The target is a pyocin immunity protein from Pseudomonadota, a type of protein that protects a bacterium against a pyocin toxin. The site is a face of its β-sheet and the surrounding loops, and the binder is a helical miniprotein of 90 residues.

Target sequence: MILTIEKLATYLGRDASILLADLPFKNWVFERYLDVDLKKPLIDYVFTQDGMDFVSDGDDKVNTIFLYSDELRYFRAAVHDMPLTSSRQEVIAHLGTPSKRGGKISDPILGEYGAWDRFTCSGYTIHIEYRIDVDIIKKVSLMRADVVP

Starting binder: MEDLFAGVDDASLKRFAKYLRKNLGLGPLEIAKHGKKAIAVVRISDGKKTADEALEEVRRRGFDLTDEEVEILKEVYRQFKFWRRIPFFE

Here is the predicted structure of the unmutated complex.
């Protein structure tokens, strides 16, 4: 299966079942959970062994897709238009100028986060967080445009 | 537990209040009333607990929770679990 960021973004706003039926995800094991008491429910799909999570809304429409590239979790398929091993410079060469960016954040309540770049695309947003010690991708988040505050 | 508030300063409190307002729509009165318990819930979760488990730990650490607070804190925790994966501090 040849995946691209653009291909992955096509799942946003669609039934989770569409993503789950496509290769390579069809062959991957996931855990699904929903908190029934949540006023605005989110359904979490966790692919622990394959370095991906995605979240859907109460209608099971895909809201956000997370692709990991760190020591503990890494996405188990190649992303051909932007390899998840890319440096920050390579990300910018591929995606162009970020619409927003930030440095490392260490917050005693909200946690610790690497530097990041955000890209506004047609109908979706790409958020790229880099590793703490080196400007190499740690995590990519693909989000519906209406999710990003 | 005092460890839950270790390192908390004015800047972190302001960012967290902004988080509660922006993502949960809480006003200043609600933030003042529930903010300390909201911090506790967020700090003990580390993203691994269910909402019920997180609130049980908050109770175990000596916080009394009204029925209203249980509802608010579950929403705080659920939103934090989601948004922790996409930090958008400004």
């Amino acid at each position: 299966m040849i995946l691209t960021i653009e291909k992955l973004a096509t799942y946003l706003g669609r039934d989770a079942s569409i993503l789950l039926a496509d290769l390579p995800f069809k062959n991957w094991v996931f855990e699904r959970y929903l908190d029934v008491d949540l006023k605005k429910p989110l359904i979490d799909y966790v692919f622990t062994q394959d370095g991906m999570d995605f979240v859907s809304d109460g209608d099971d429409k895909v809201n956000t897709i997370f692709l990991y590239s760190d020591e503990l979790r890494y996405f188990r398929a190649a992303v051909h238009d932007m390899p998840l091993t890319s440096s920050r410079q390579e990300v910018i060469a591929h995606l162009g100028t970020p619409s927003k960016r930030g440095g490392k954040i260490s917050d005693p309540i909200l946690g610790e986060y690497g530097a990041w770049d955000r890209f506004t695309c047609s109908g979706y947003t790409i958020h790229i967080e880099y590793r703490i010690d080196v400007d190499i991708i740690k995590k990519v988040s693909l989000m519906r445009a209406d999710v990003v505050p | 537990m005092e460890d839950l508030f270790a390192g908390v300063d004015d800047a972190s409190l302001k960012r967290f209040a902004k988080y509660l307002r922006k993502n949960l729509g809480l006003g200043p009165l609600e933030i003042a009333k529930h903010g300390k318990k909201a911090i506790a819930v967020v700090r003990i979760s580390d993203g691994k607990k269910t909402a019920d488990e997180a609130l049980e730990e908050v109770r175990r650490r000596g916080f009394d929770l009204t029925d209203e607070e249980v509802e608010i804190l579950k929403e705080v925790y659920r939103q934090f679990k989601f948004w922790r994966r996409i930090p958008f501090f400004e």

All structures and changes in binding described here come from computation, not measurement.

At the start, binder residues V8, S12, F16, I39, V42, R43 and F80 surround a hydrophobic target loop formed by P108, I109 and L110. The binder's fourth helix and tail lie across the sheet, where R85 pairs with target D44 and D53, and I86 rests on target F66, H127, S141 and M143. Each variant mutates the best design so far and is compared with it.

For this binder, R84S is predicted to help binding. The arginine, in helix 4, only grazes target Y113 and K139, and serine keeps the light touch on Y113. Removing a long, positive side chain near a lysine may relieve repulsion or crowding. The mutation is carried forward.

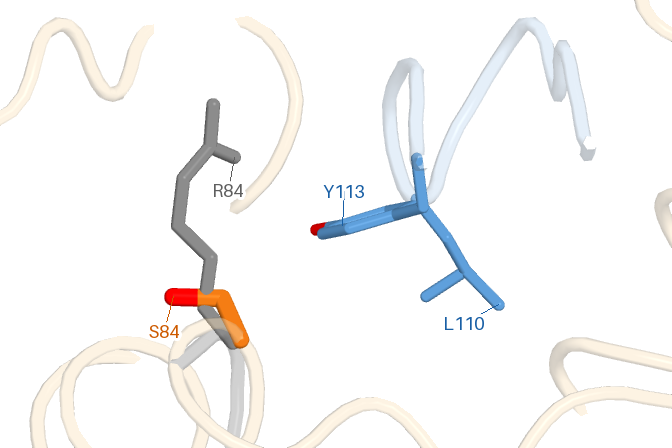
R84S beside target L110 and Y113, with the old side chain gray, the new one orange and target residues blue. Dashes in these pictures mark polar contacts in a single prediction; the discussion ignores those that don't recur across predictions.

Judged against the best design so far, I86V+F88A confers improved predicted binding. At the end of helix 4, valine keeps target H127 and M143, loses F66, and makes a backbone hydrogen bond to target R118. In the tail, position 88 trades target P149 for W116, while the backbone of binder P87 bonds to target H127. Smaller side chains may let the tail settle against the sheet, though neither mutation can be credited alone. Both are kept.

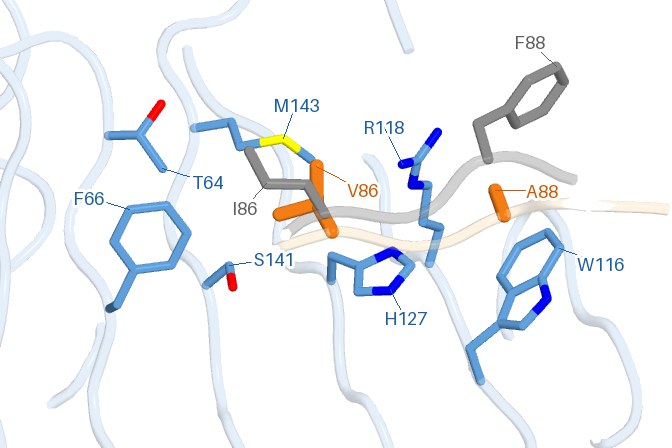
I86V+F88A with target residues including F66, W116, R118, H127 and M143.

Variant S12K+R15H+V86Y has far lower predicted affinity. In helix 1, S12 lies against target P108 and I109, and R15 forms a salt bridge with target D107, while V86 sits on the sheet. The variant cannot be placed reliably on the target, so its contacts are unknown. A lost charge pair or crowding by lysine or tyrosine could be responsible, and all three mutations are dropped.

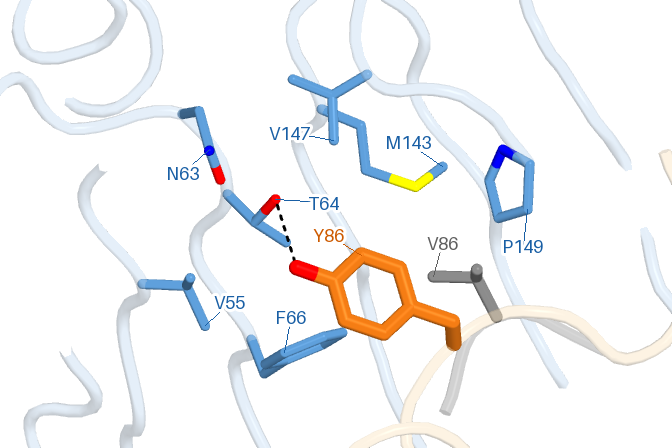
V86Y with target residues including T64, F66, M143 and V147.

The modelled effect of G7I on binding is detrimental. This loop glycine hardly reaches target P108, whereas isoleucine packs against it, so the contacts do not explain the loss. The loop may need a backbone shape that glycine adopts more easily, and G7 stays.

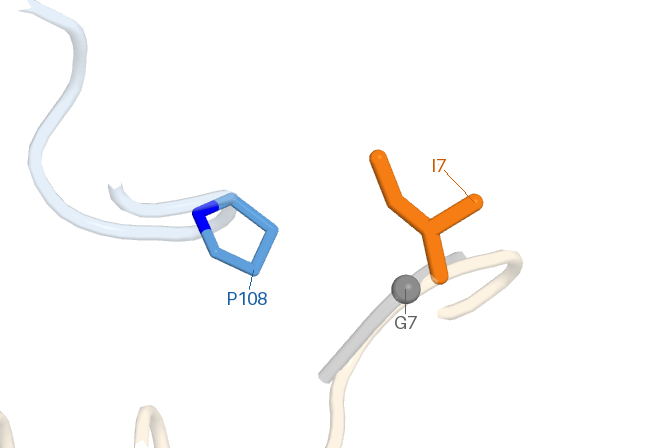
G7I next to target P108.

What P87G produces is tighter predicted binding. Glycine gives up proline's packing against target Y113 and E129 but retains the backbone hydrogen bond to target H127. New hydrogen bonds run from the backbones of binder F89 and A51 to target W116 and D35, respectively. A freer tail may align its backbone better with the sheet. The mutation is retained.

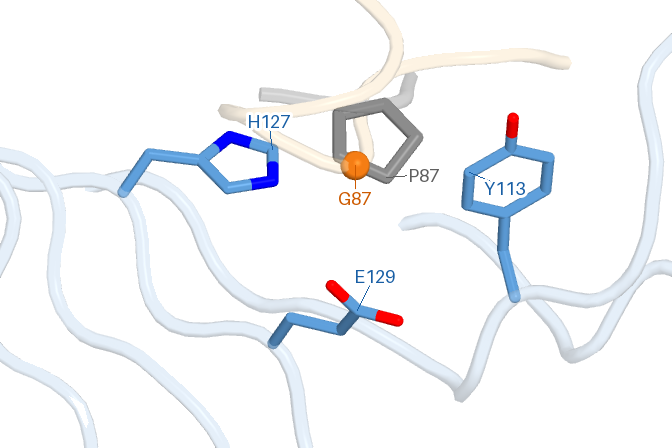
P87G with target Y113, H127 and E129.

For F82W, the model gives essentially unaltered binding. Phenylalanine in helix 4 contacts target T64, F66 and V147; tryptophan adds target V55 and P149 and a hydrogen bond to the V147 backbone. Binder S12 and A51 lose contacts elsewhere, perhaps offsetting the gain. The variant is set aside.

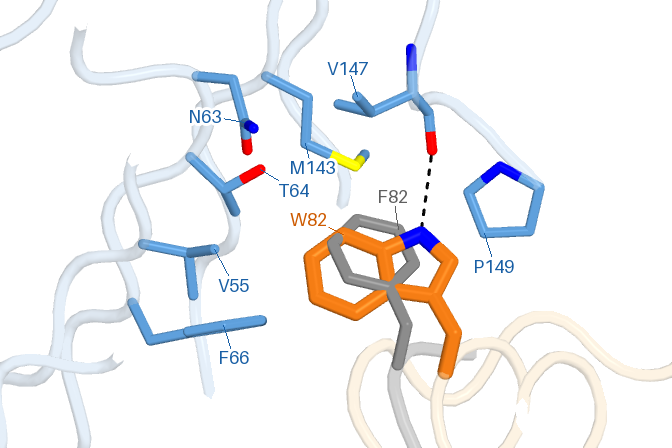
F82W among target residues including V55, T64, F66, V147 and P149.

In this binder, F80M+F82Y is expected to hinder binding. Within helix 4, methionine scarcely reaches target L110, against which F80 packs. Tyrosine hydrogen-bonds to target T64 and exchanges target V147 for P149. Looser packing on the loop or a hydroxyl in largely nonpolar surroundings may be the cost, but the two are not separated. Neither is kept.

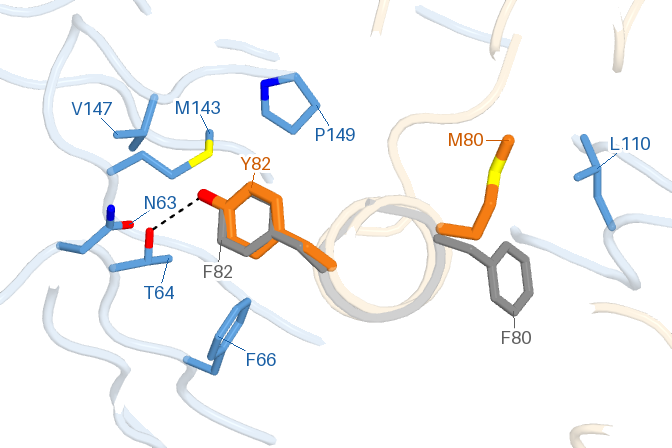
F80M+F82Y with target residues including T64, F66, L110 and P149.

Compared with the best design so far, Y77W confers no appreciable change in predicted binding. The helix 4 tyrosine only brushes target D35, and tryptophan makes no lasting contact, so little seems to be at stake. Y77 remains.

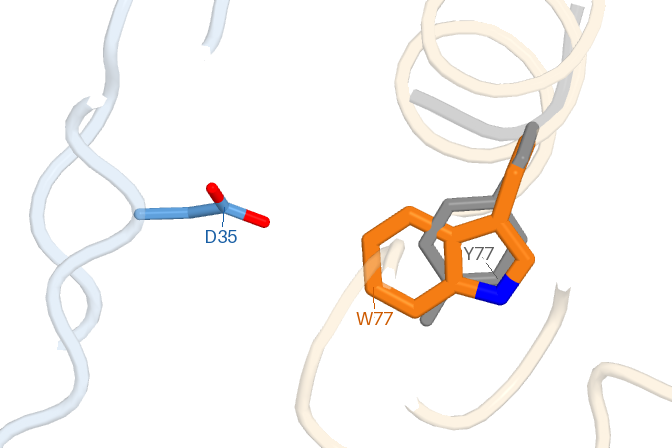
Y77W near target D35.

Variant N23I+F82W+V86I has higher computed affinity. Position 23, in helix 1, has no stable target contact before or after. Tryptophan keeps phenylalanine's packing and can use its ring NH for the new hydrogen bond to the backbone of target V147. Isoleucine keeps target F66, H127 and M143, which valine now touches, and adds target P149 and a backbone bond to H127. Binder E75 also gains a salt bridge to target K39. Since F82W alone is neutral, the benefit appears to need at least one of its companions. All three are carried forward.

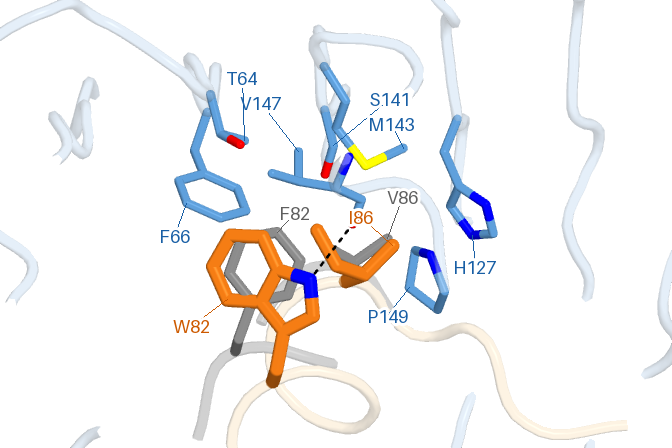
F82W and V86I with target residues including F66, H127, M143, V147 and P149.

The predicted effect of G47D on binding is neutral. Neither residue at this loop position steadily contacts the target, which presumably leaves the new charge without a partner there. The mutation is not adopted.

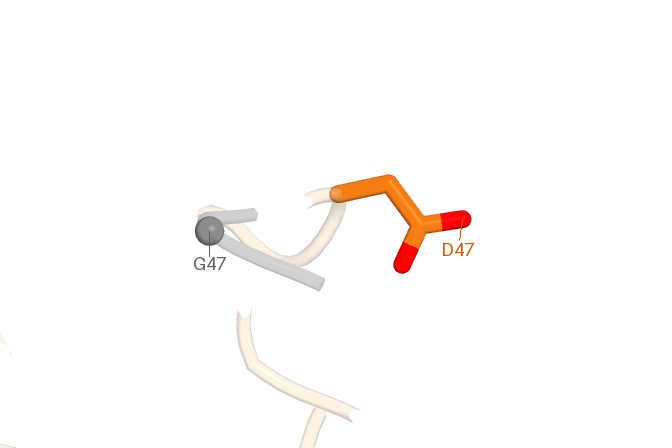
G47D, with no target residue near enough to draw.

What G7A+S12R+R43M yields is much weaker modelled binding. Alanine, like glycine, just grazes target P108, while arginine at position 12 lies against both it and target D107. In helix 2, methionine still contacts target I109 but loses R43's packing on P108 and its hydrogen bond to that backbone, which a methionine side chain cannot donate. That loss or added bulk at position 12 may disturb the grip on the loop. The variant is discarded.

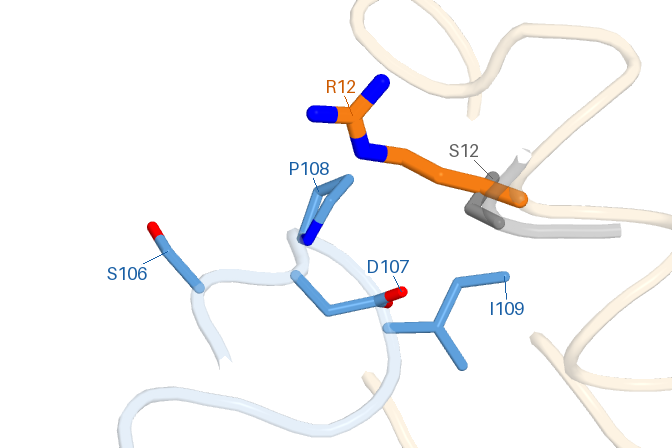
S12R beside target S106, D107, P108 and I109.

Modelling L13I leaves binding about the same. Leucine in helix 1 has no persistent target contact, and the similarly hydrophobic isoleucine only skims target I109, apparently too lightly to matter. L13 stays.

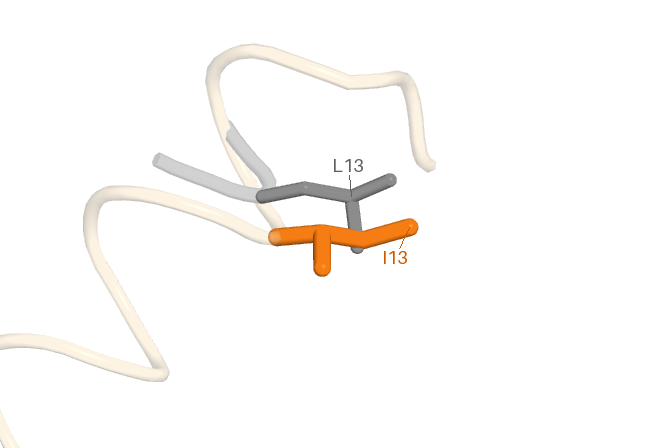
L13I, with no target residue within drawing range.

For this binder, T50S is predicted to be binding-neutral. Both small hydroxyl residues in this loop make only glancing contact with target D37, suggesting that threonine's methyl group contributes little. The design is left unchanged.

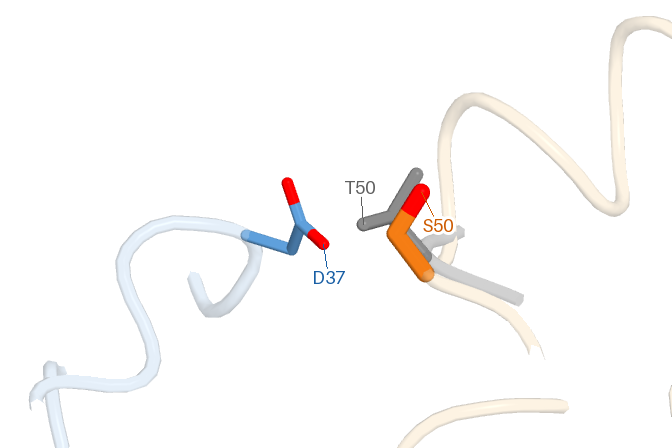
T50S near target D37.

Judged against the best design so far, S84D confers no real change in computed binding. Serine by now packs against target Y113 and hydrogen-bonds to it, and aspartate does both as well. The position seems to accept a short polar side chain, neutral or acidic. Serine is retained.

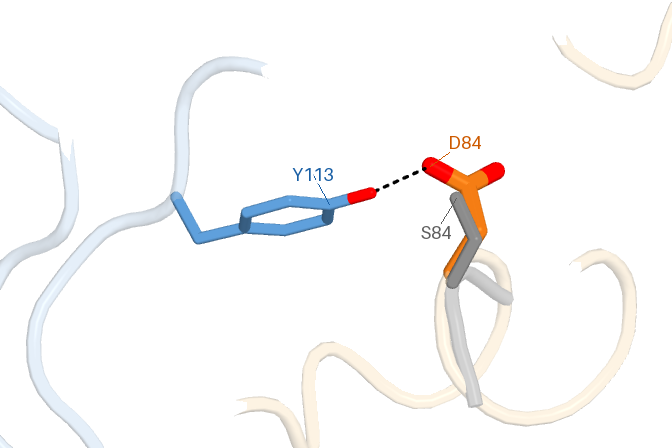
S84D beside target Y113.

Variant A11V+R21S+A54L has similar predicted affinity. These positions in helices 1 and 3 make no steady target contact in either form. The salt bridge from binder E75 to target K39 disappears, as in several other neutral variants, so it is probably dispensable. None of the mutations is kept.

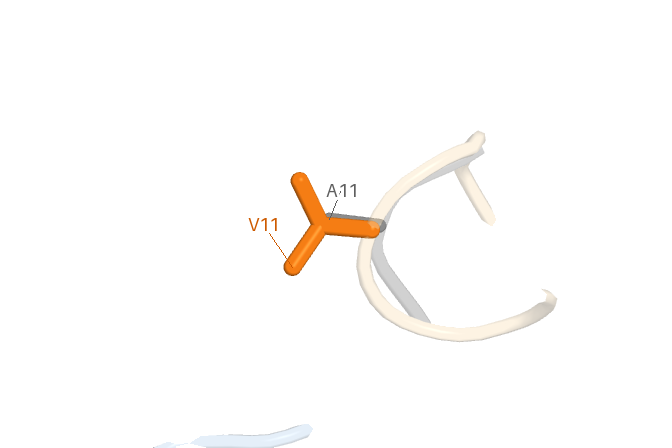
A11V, with no target residue close enough to show.

The expected effect of F89R on binding is strongly detrimental. The tail phenylalanine packs against target L110 and Y113. Arginine keeps Y113 and the backbone bond to target W116, but trades L110 for target I105, while binder R15 loses contact with both. A charge probably suits this hydrophobic patch poorly and may repel R15. F89 stays.

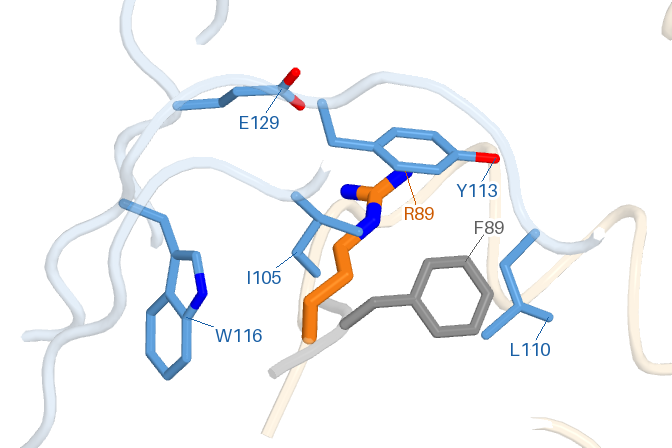
F89R with target I105, L110, Y113, W116 and E129.

The best design overall carries N23I+F82W+R84S+P87G+F88A, with position 86 back at its original isoleucine. It is predicted to bind far better than the starting design, with a confidently modelled interface.

Final binder: MEDLFAGVDDASLKRFAKYLRKILGLGPLEIAKHGKKAIAVVRISDGKKTADEALEEVRRRGFDLTDEEVEILKEVYRQFKWWSRIGAFE

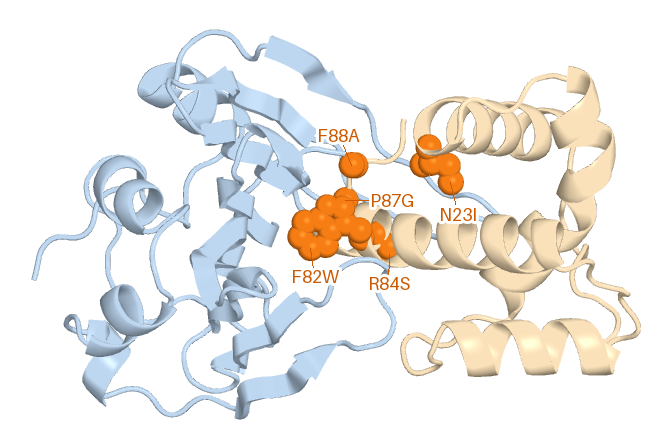
The final complex, with the target pale blue, the binder pale orange and side chains that differ from the start as orange spheres.

The predictions favor a binder that holds both the hydrophobic loop and the sheet. Around target P108, I109 and L110, this means nonpolar side chains at binder positions 8, 16, 39 and 42, and phenylalanines at 80 and 89. Binder R15 pairs with target D107, and binder R43 bonds to the loop's backbone. Replacing these arginines or enlarging binder S12 looks risky, although the evidence comes only from combined mutations.

On the sheet, the favored binder has phenylalanine or tryptophan at 82, a short polar residue at 84, isoleucine or valine at 86, and small residues at 87 and 88, in a tail whose backbone hydrogen-bonds to the target. Binder R85 and E90, neither of them varied, supply salt bridges to target D44 and D53 and to target K100, respectively. The predictions argue against arginine at binder positions 84 or 89, isoleucine at 7 and, less certainly, methionine at 80 or tyrosine at 82 or 86. Mutations confined to positions away from the interface bring no predicted gain.